# Antibody Fv mutations against a Corynebacterium dUTP diphosphatase

An aspartate in a surface loop, just after a glycine, marked the centre of this site on Corynebacterium dUTP diphosphatase, an enzyme that hydrolyses dUTP. The binder was an antibody Fv. All structures and outcomes here were computed from models of the interface, and none was measured.

Target: MQANLPTNYAHARRQGDAGLDLRAAGDTPHHIPAGAIRIIPTEITGEMLNLDPQHVALVCPRSGLAARGITVANSPGIIDAGYTGIIQVIIKNQGYSSFRVTPGDRIAQLLIMPHLGAQYFGDGTGERGTQSLGSSGLE

Starting Fv: VH: EVKLQESGGGLVQPGGSLKLSCATSGFTFSESYMYWVRQTPEKRLEWVAYILLDGGITYYPDTVKGRFTISRDNAKNTLYLQMSRLKSEDTAMYYCARRPLGGYMDYWGQGTTVTVSS VL: DIVLTQSPSSLSASLGDTITITCHASQNIDDYLSWYQQKPGNIPKLLIYKASNLQTGVPSRFSGSGSGTGFTLTISSLQPEDIATYYCQQSETLPLTFGGGTKLEIK

A model of the two together, with the target as the first chain:
């Protein structure tokens, strides 16, 4: 099983690293005031990850940013197999000064893990896709 | 060779609609941010929309927000601009442009003319 | 919205001259500024990105400088093919905005 990552992403990983760095997408920087939450799109999509149903991707903080009070508010963020949209990171600035995210900055990391969801809860029959309703509602 | 070619422009009455297409080749379309930029008869350049890789996230200036919709079909390497409730101010040459990951808005198409007139 | 004001709006110069074009931003945009060249009857072409970096294939007689609110495009040893309108564009803050253009003619 292998992801179809953008050009140059594989070269950035060191041997033995568990995570894939997620880089901020877009054309313009993001300003995150002290105490604020911002949703920042990344350069990676669920389609690129190509997860099989027995694996899940987790969006986790980077230690260097966490030491500066910059974290992933819903860590770990759950990316299920079948999600194809842009992976977004919910950044919270817990520090005392404004934090700036420049396009291409490494703002989080992904881990891929096996899971037992189907074994314990059964195979789902619900809809999947680019919809991002999972964290907000039971509709 | 990177190529972008717009089509779908024409003459339309105020309040009308048009859909522009931008066919692309010579680069990995799914790894590029895509843009619509227009040039008015006065030669002013105005950004109209841009779209991230999967088409789920889009951005517009207030002047077109709610009236224009940018979209992409990565399987067909094609970018679209749906324009509704057109005004005379929307008269311009419409260009598509690409920005590759880690890059800049370096290739533009040839443009398609939209004229909004009674 | 960030307003980009270019000076001069038009310029006439001789072959071999060195000329400068300025772009002033209404707010600090750090170095998020690009320069485009549009030759008569043609489409815009990227010259400079991130204020000072030459795009691949652009002659070294073009150079860019500046940061914050003041930026300069310099063209040395003017050539006949440099007849064009030049635009600056900022990407610090949405909406993305362009300068009004500087039309360069060669005597």
């Amino acid at each position: 099983m292998q992801a179809n990552l953008p050009t140059n992403y594989a070269h950035a990983r060191r041997q033995g690293d568990a995570g894939l760095d997620l880089r901020a997408a877009g054309d313009t920087p993001h300003h995150i005031p002290a105490g604020a939450i911002r949703i920042i799109p990344t350069e990676i999509t669920g389609e690129m990850l190509n997860l099989d149903p027995q694996h899940v991707a987790l969006v986790c903080p980077r230690s260097g940013l966490a030491a500066r009070g910059i974290t992933v508010a819903n860590s770990p963020g759950i990316i299920d197999a079948g999600y194809t949209g842009i992976i977004q990171v919910i950044i919270k600035n817990q520090g005392y000064s404004s934090f700036r995210v420049t396009p291409g900055d490494r703002i989080a990391q992904l881990l891929i893990m096996p899971h037992l969801g189907a074994q314990y809860f059964g195979d789902g029959t619900g809809e999947r896709g680019t919809q991002s309703l999972g964290s907000s509602g039971l509709e | 060779e990177v190529k972008l070619q717009e089509s779908g422009g024409g003459l339309v009455q105020p309040g009308g609609s048009l859909k522009l297409s931008c066919a692309t080749s010579g680069f990995t379309f799914s790894e590029s941010y895509m843009y619509w930029v227009r040039q008015t008869p006065e030669k002013r350049l105005e950004w109209v929309a841009y779209i991230l890789l999967d088409g789920g996230i889009t951005y517009y200036p207030d002047t077109v927000k709610g009236r224009f919709t940018i979209s992409r079909d990565n399987a067909k390497n094609t970018l679209y601009l749906q324009m509704s409730r057109l005004k005379s101010e929307d008269t311009a040459m419409y260009y598509c442009a690409r920005r590759p990951l880690g890059g800049y808005m370096d290739y533009w198409g040839q443009g398609t003319t939209v004229t909004v007139s009674s | 919205d960030i307003v980009l004001t270019q000076s001069p709006s038009s310029l006439s110069a001789s072959l071999g001259d060195t000329i400068t074009i300025t772009c002033h931003a209404s707010q600090n945009i750090d170095d998020y500024l690009s320069w485009y060249q549009q030759k008569p009857g043609n489409i815009p072409k990227l010259l400079i990105y991130k204020a000072s970096n030459l795009q691949t294939g652009v002659p070294s007689r073009f150079s860019g400088s500046g940061s914050g609110t003041g930026f300069t495009l310099t063209i040395s040893s003017l050539q006949p093919e440099d007849i064009a309108t030049y635009y600056c564009q900022q990407s610090e803050t949405l909406p993305l905005t362009f300068g009004g253009g500087t039309k360069l003619e060669i005597k």

Binder residues carry HC (heavy chain) or LC (light chain), and residues without a prefix belong to the target. Numbering runs sequentially along each chain and follows no antibody scheme. The central aspartate was D27. Each mutant was built from the incumbent, the best design so far, and compared with it.

## HC R99H

Under HC R99H, predicted binding was far worse. The CDR-H3 arginine had lain against D27, forming a salt bridge with it and a hydrogen bond to the G26 backbone. The mutant had no reliable pose. Histidine is shorter and mostly neutral, so it probably could not supply the same reach or charge.

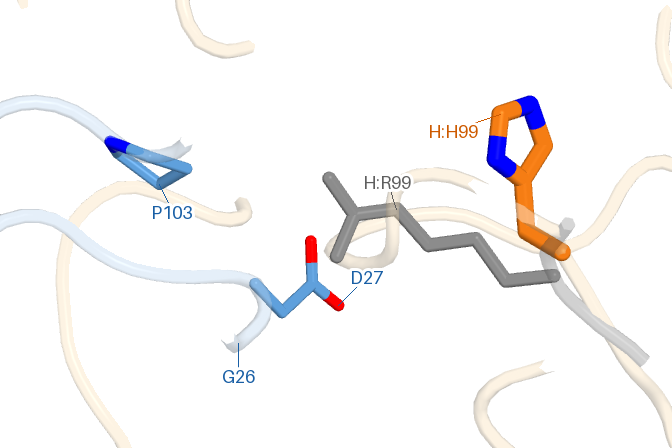
HC R99H laid onto the earlier pose near G26, D27 and P103, with the old side chain gray, the new one orange and target residues blue. Here and below, any dashes link polar atoms that lie close in one sampled model; the text follows the consensus of the predictions, so the two can differ.

## LC Y32F

The LC Y32F mutant was set against the incumbent, and its predicted binding was superior. In CDR-L1, the tyrosine had rested on P29 and hydrogen-bonded to T102. Phenylalanine kept P29 and packed against R100 and T102, while LC E92 lost its salt bridge to R100. The patch seemed to suit a plain aromatic ring better than one bearing a hydroxyl. This mutant became the incumbent.

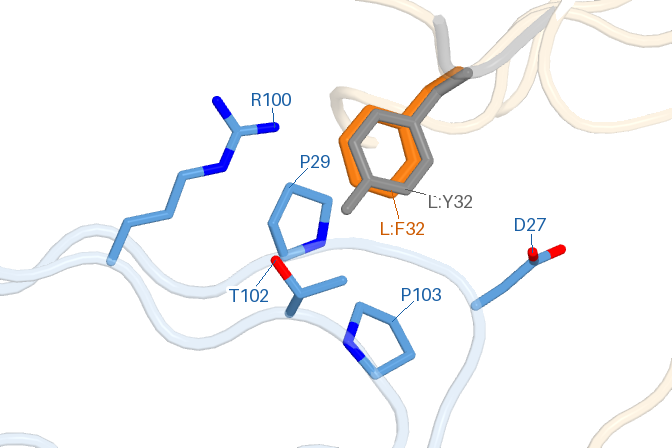
LC Y32F with D27, P29, R100, T102 and P103.

## HC R99H and LC D30V

Following HC R99H and LC D30V, the Fv was expected to bind far less tightly. The mutations removed charged partners of D27 and R100 respectively, and no dependable pose emerged. HC R99H had been as damaging alone, so little could be learned about the valine.

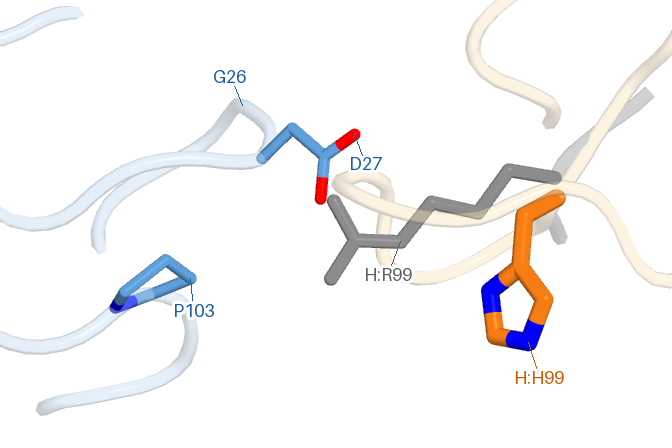
HC R99H laid onto the earlier pose near G26, D27 and P103.

## HC L52F, HC D54H, HC R99G and LC F32V

Next to the incumbent, the mutant with HC L52F, HC D54H, HC R99G and LC F32V bound far worse in the model. In CDR-H2, HC L52 had covered P41 and I86, and HC D54 had touched G85 and hydrogen-bonded to the I86 backbone. Both became rings, while the arginine at D27 and the phenylalanine over P29 were cut back. The complex could not be placed with confidence. Losing HC R99 may have sufficed, but no mutation was isolated.

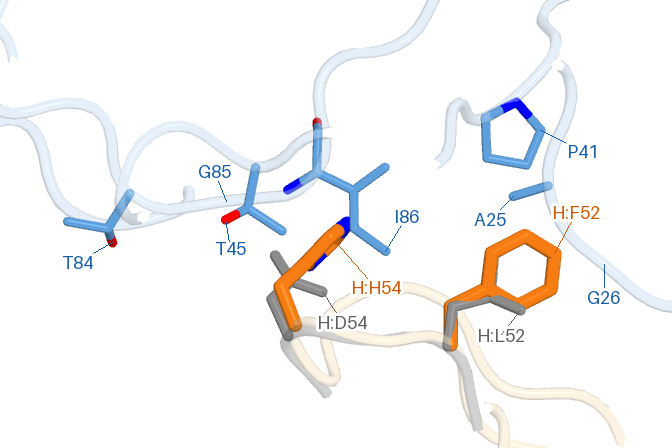
HC L52F and HC D54H laid onto the earlier pose near A25, G26, P41, G85 and I86.

## LC L96K

Relative to the incumbent, LC L96K left the predicted association about the same. The CDR-L3 leucine had only grazed D27 and T28, whereas lysine formed a salt bridge with D27 and a hydrogen bond to T28. HC Y50 gained contact with G26, LC F32 reached P103 and the LC S91 backbone bonded to T28, but LC L94 left T28. The cost of taking a charge out of water may have offset the gains. The incumbent stayed.

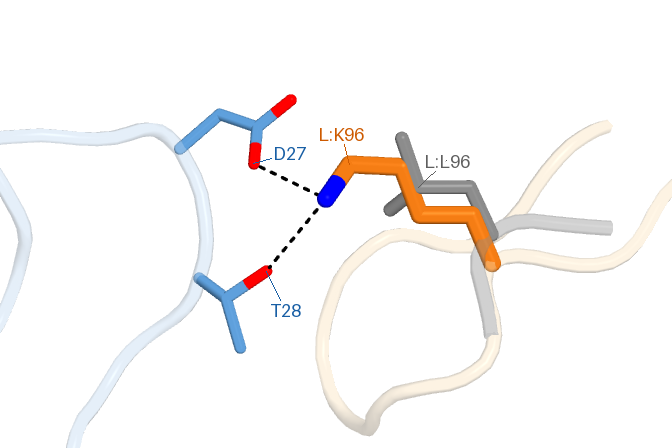
LC L96K with D27 and T28.

## HC E31W and LC S91H

Against the target, the form with HC E31W and LC S91H was predicted to perform better than the incumbent. In CDR-H1, the glutamate had touched P6 and hydrogen-bonded to T7. Tryptophan gave up those bonds and spread over L5 and P6. In CDR-L3, serine had scarcely met the target, while histidine lay against D27 and bonded to its side chain and backbone. Either the broader nonpolar surface or the new bonds could have helped. Both mutations were carried forward.

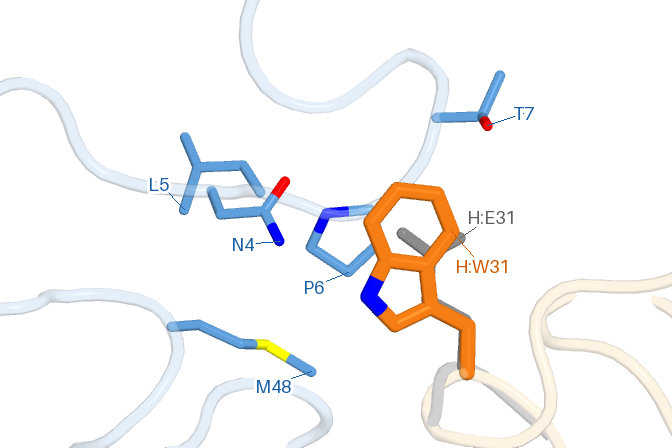
HC E31W with L5, P6, T7 and M48.

## HC I57A and LC L94P

Under HC I57A and LC L94P, computed binding was worse. The CDR-H2 isoleucine had packed against P41, I86 and Q88, and alanine held no lasting contact. Proline touched T28 as leucine had, and HC W31 picked up M48. Lost cover on the P41 patch was the likelier cause, although proline's backbone constraint could not be excluded.

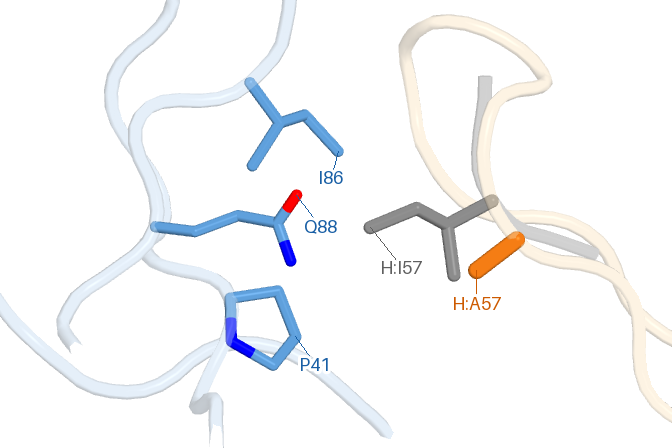
HC I57A with P41, I86 and Q88.

## HC Y33H and HC L101Y

The mutant with HC Y33H and HC L101Y was set against the incumbent, and its modelled binding was far inferior. HC Y33 in CDR-H1 had lain over A25 and G26, hydrogen-bonding to the G26 backbone. HC L101 in CDR-H3 had fitted against P6 and E43. No trustworthy pose remained. Histidine may have fallen short of G26, or tyrosine may have crowded the leucine's space.

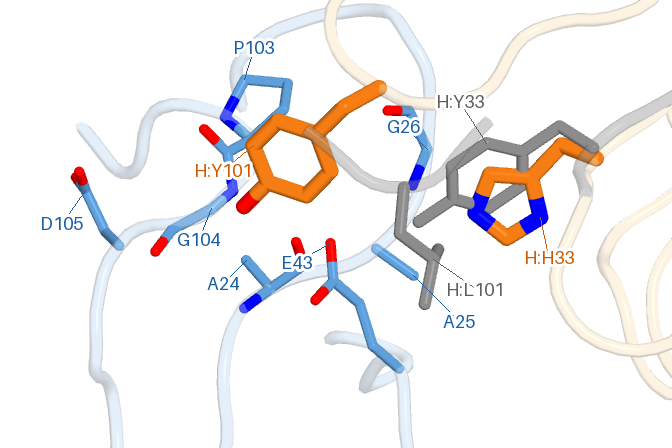
HC L101Y and HC Y33H laid onto the earlier pose near A25, G26, E43 and P103.

## HC W31E, HC Y50F, LC H91S and LC L96K

Following HC W31E, HC Y50F, LC H91S and LC L96K, the Fv was expected to bind more tightly, and it became the incumbent. The two reversions returned HC E31 to its bonds with T7 and restored LC S91, which now bonded to the D27 backbone and, through its own backbone, to T28. HC F50 in CDR-H2 lost tyrosine's bond to the D27 backbone but packed against G26 as well as D27.

LC K96 formed a salt bridge with D27. HC R99 still lay against D27 but lost its own salt bridge and its bond to G26. LC D30 gained packing with R100, LC F32 reached P103, and LC L94 slipped from T28.

This mutant differed from the earlier, neutral LC L96K mutant only by HC Y50F. That implied that dropping the hydroxyl helped with lysine present, perhaps by relieving polar crowding around D27.

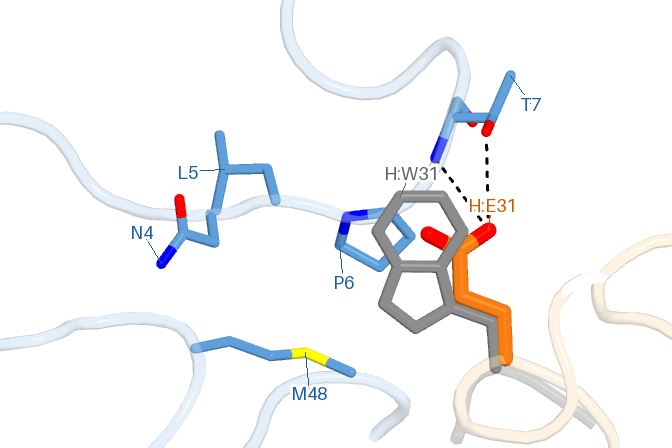
HC W31E with L5, P6, T7 and M48.

## HC Y35Q and HC L53P

Next to the incumbent, the mutant with HC Y35Q and HC L53P was predicted to bind far worse. HC Y35 had packed against D27 and hydrogen-bonded to it, while HC L53 had merely brushed E43, M48 and I86. The model found no convincing pose. Glutamine may have missed D27, or proline may have bent CDR-H2 and displaced its neighbours.

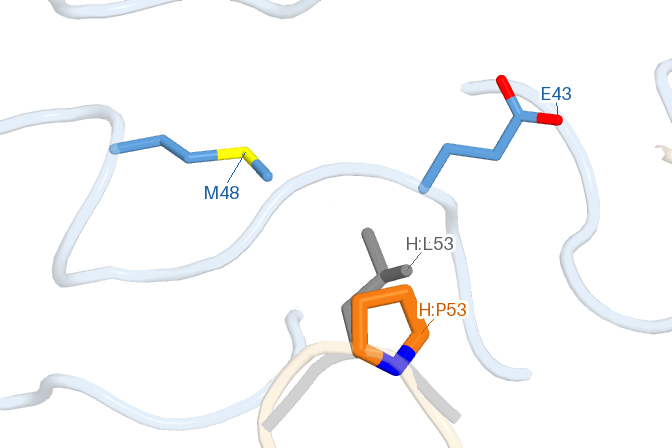
HC L53P laid onto the earlier pose near E43 and M48.

## HC Y33M, HC F50A, HC L101W and LC L94Q

Relative to the incumbent, HC Y33M, HC F50A, HC L101W and LC L94Q greatly weakened the predicted association. The rings covering A25 to D27 were removed, and a bulky indole replaced the leucine beside P6 and E43. LC L94 had been only marginally in touch with T28. With the pose uncertain, the loss could not be assigned to any one mutation.

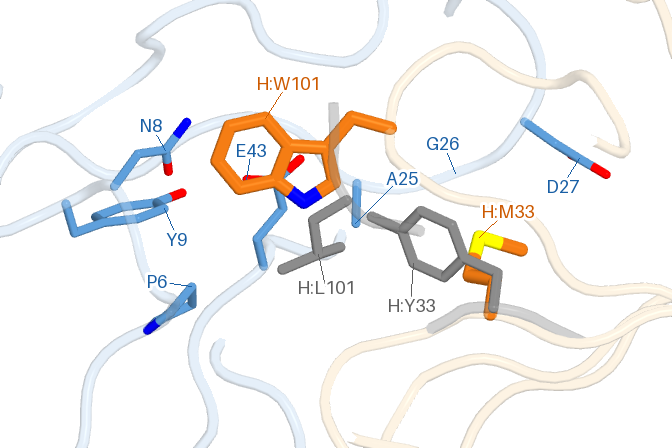
HC L101W and HC Y33M with P6, A25, G26, D27 and E43.

## HC Y33N, HC L52A, HC I57N and HC L101F

Against the target, the form with HC Y33N, HC L52A, HC I57N and HC L101F performed far worse than the incumbent in the prediction, and had no reliable pose. It removed the ring over G26, stripped nonpolar bulk from P41 and I86, and enlarged the side chain facing P6. Any of these could have unseated the Fv.

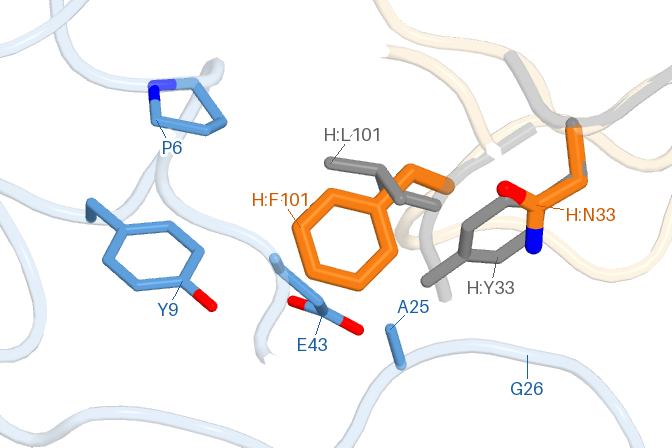
HC L101F and HC Y33N laid onto the earlier pose near P6, A25, G26 and E43.

## HC Y33M and HC L101F

Under HC Y33M and HC L101F, predicted binding was far worse, again without a settled pose. Methionine lacked the flat ring and hydroxyl that had met A25 and G26, and phenylalanine was bulkier than the leucine at P6 and E43. These positions were always mutated together, so their separate roles stayed unresolved.

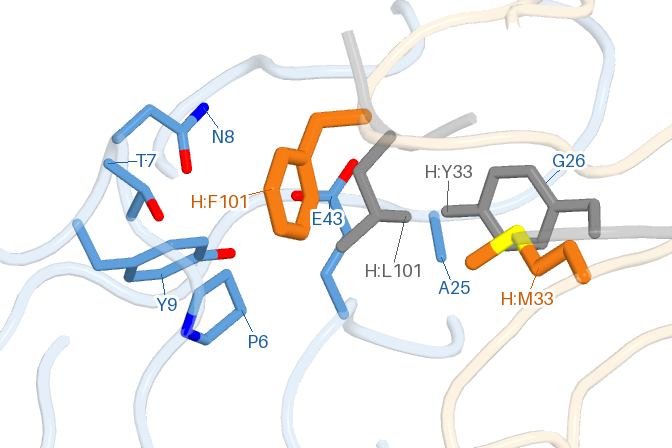
HC L101F and HC Y33M with P6, A25, G26 and E43.

## LC D30F and LC E92S

The mutant with LC D30F and LC E92S was set against the incumbent, and its computed binding was inferior. Phenylalanine still touched R100 but could not keep aspartate's salt bridge. Serine lost glutamate's hydrogen bond to H31 and only skimmed T28 and P29. This edge of the site appeared to prefer acidic partners, though neither mutation was tested alone.

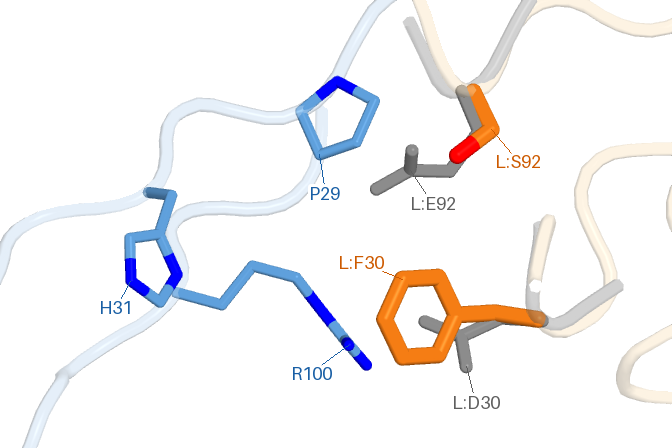
LC E92S and LC D30F with P29, H31 and R100.

## HC L52A

Following HC L52A, the Fv was expected to bind far less tightly. Leucine had packed against P41 and I86, and alanine kept no stable contact. HC D54 lost its bond to the I86 backbone, and HC Y33 its packing on G26. HC R99 traded packing on D27 for its former salt bridge and G26 bond, and LC L94 returned to T28, without making up the loss. The leucine probably both covered the nonpolar patch and seated the neighbouring residues.

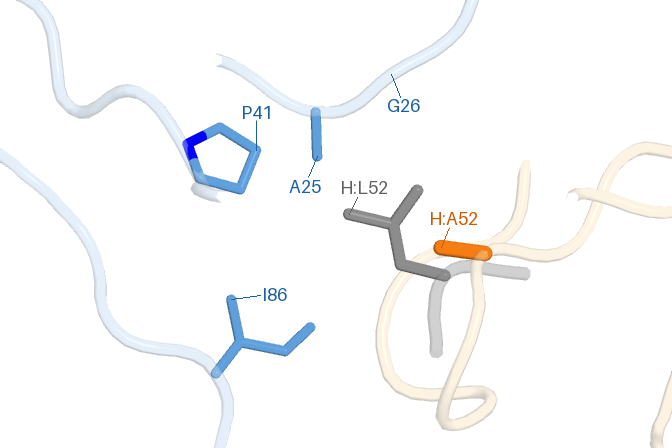
HC L52A with A25, G26, P41 and I86.

## What the predictions favored

The best design carried HC Y50F, LC Y32F and LC L96K. Its interface was modelled with confidence, and its predicted binding was far better than the starting Fv's.

Final Fv: VH: EVKLQESGGGLVQPGGSLKLSCATSGFTFSESYMYWVRQTPEKRLEWVAFILLDGGITYYPDTVKGRFTISRDNAKNTLYLQMSRLKSEDTAMYYCARRPLGGYMDYWGQGTTVTVSS VL: DIVLTQSPSSLSASLGDTITITCHASQNIDDFLSWYQQKPGNIPKLLIYKASNLQTGVPSRFSGSGSGTGFTLTISSLQPEDIATYYCQQSETLPKTFGGGTKLEIK

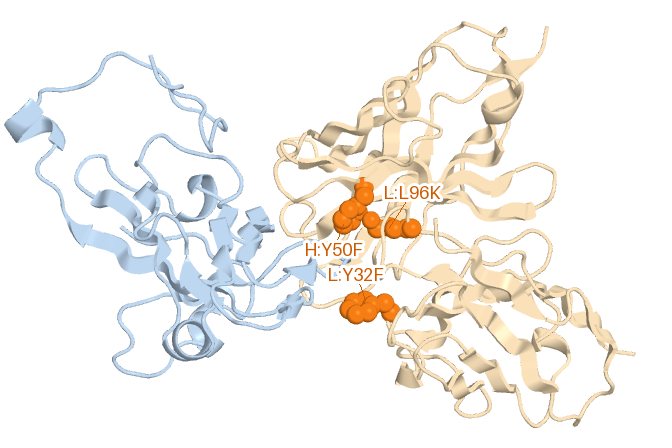
The final complex, with the target pale blue, the binder pale orange and side chains that differ from the start as orange spheres.

The predictions favored enclosing A25 to D27 with aromatic rings and positive charge: tyrosines at HC 33 and HC 35, arginine at HC 99, and phenylalanine at HC 50 together with lysine at LC 96. Lysine alone brought no gain. The P41 and I86 patch called for branched nonpolar side chains, most clearly HC L52 and probably HC I57, with HC D54 bonding to the backbone alongside. A plain ring at LC 32 suited P29 and T102, and the acids LC D30 and LC E92 suited R100 and H31. Near P6, HC L101 was retained, while HC 31 accepted glutamate or tryptophan.

The clearest things to avoid were histidine at HC 99 and alanine at HC 52. The models also disfavored replacing HC Y33 while enlarging HC L101, combining HC Y35Q with HC L53P, and removing the LC D30 and LC E92 acids together.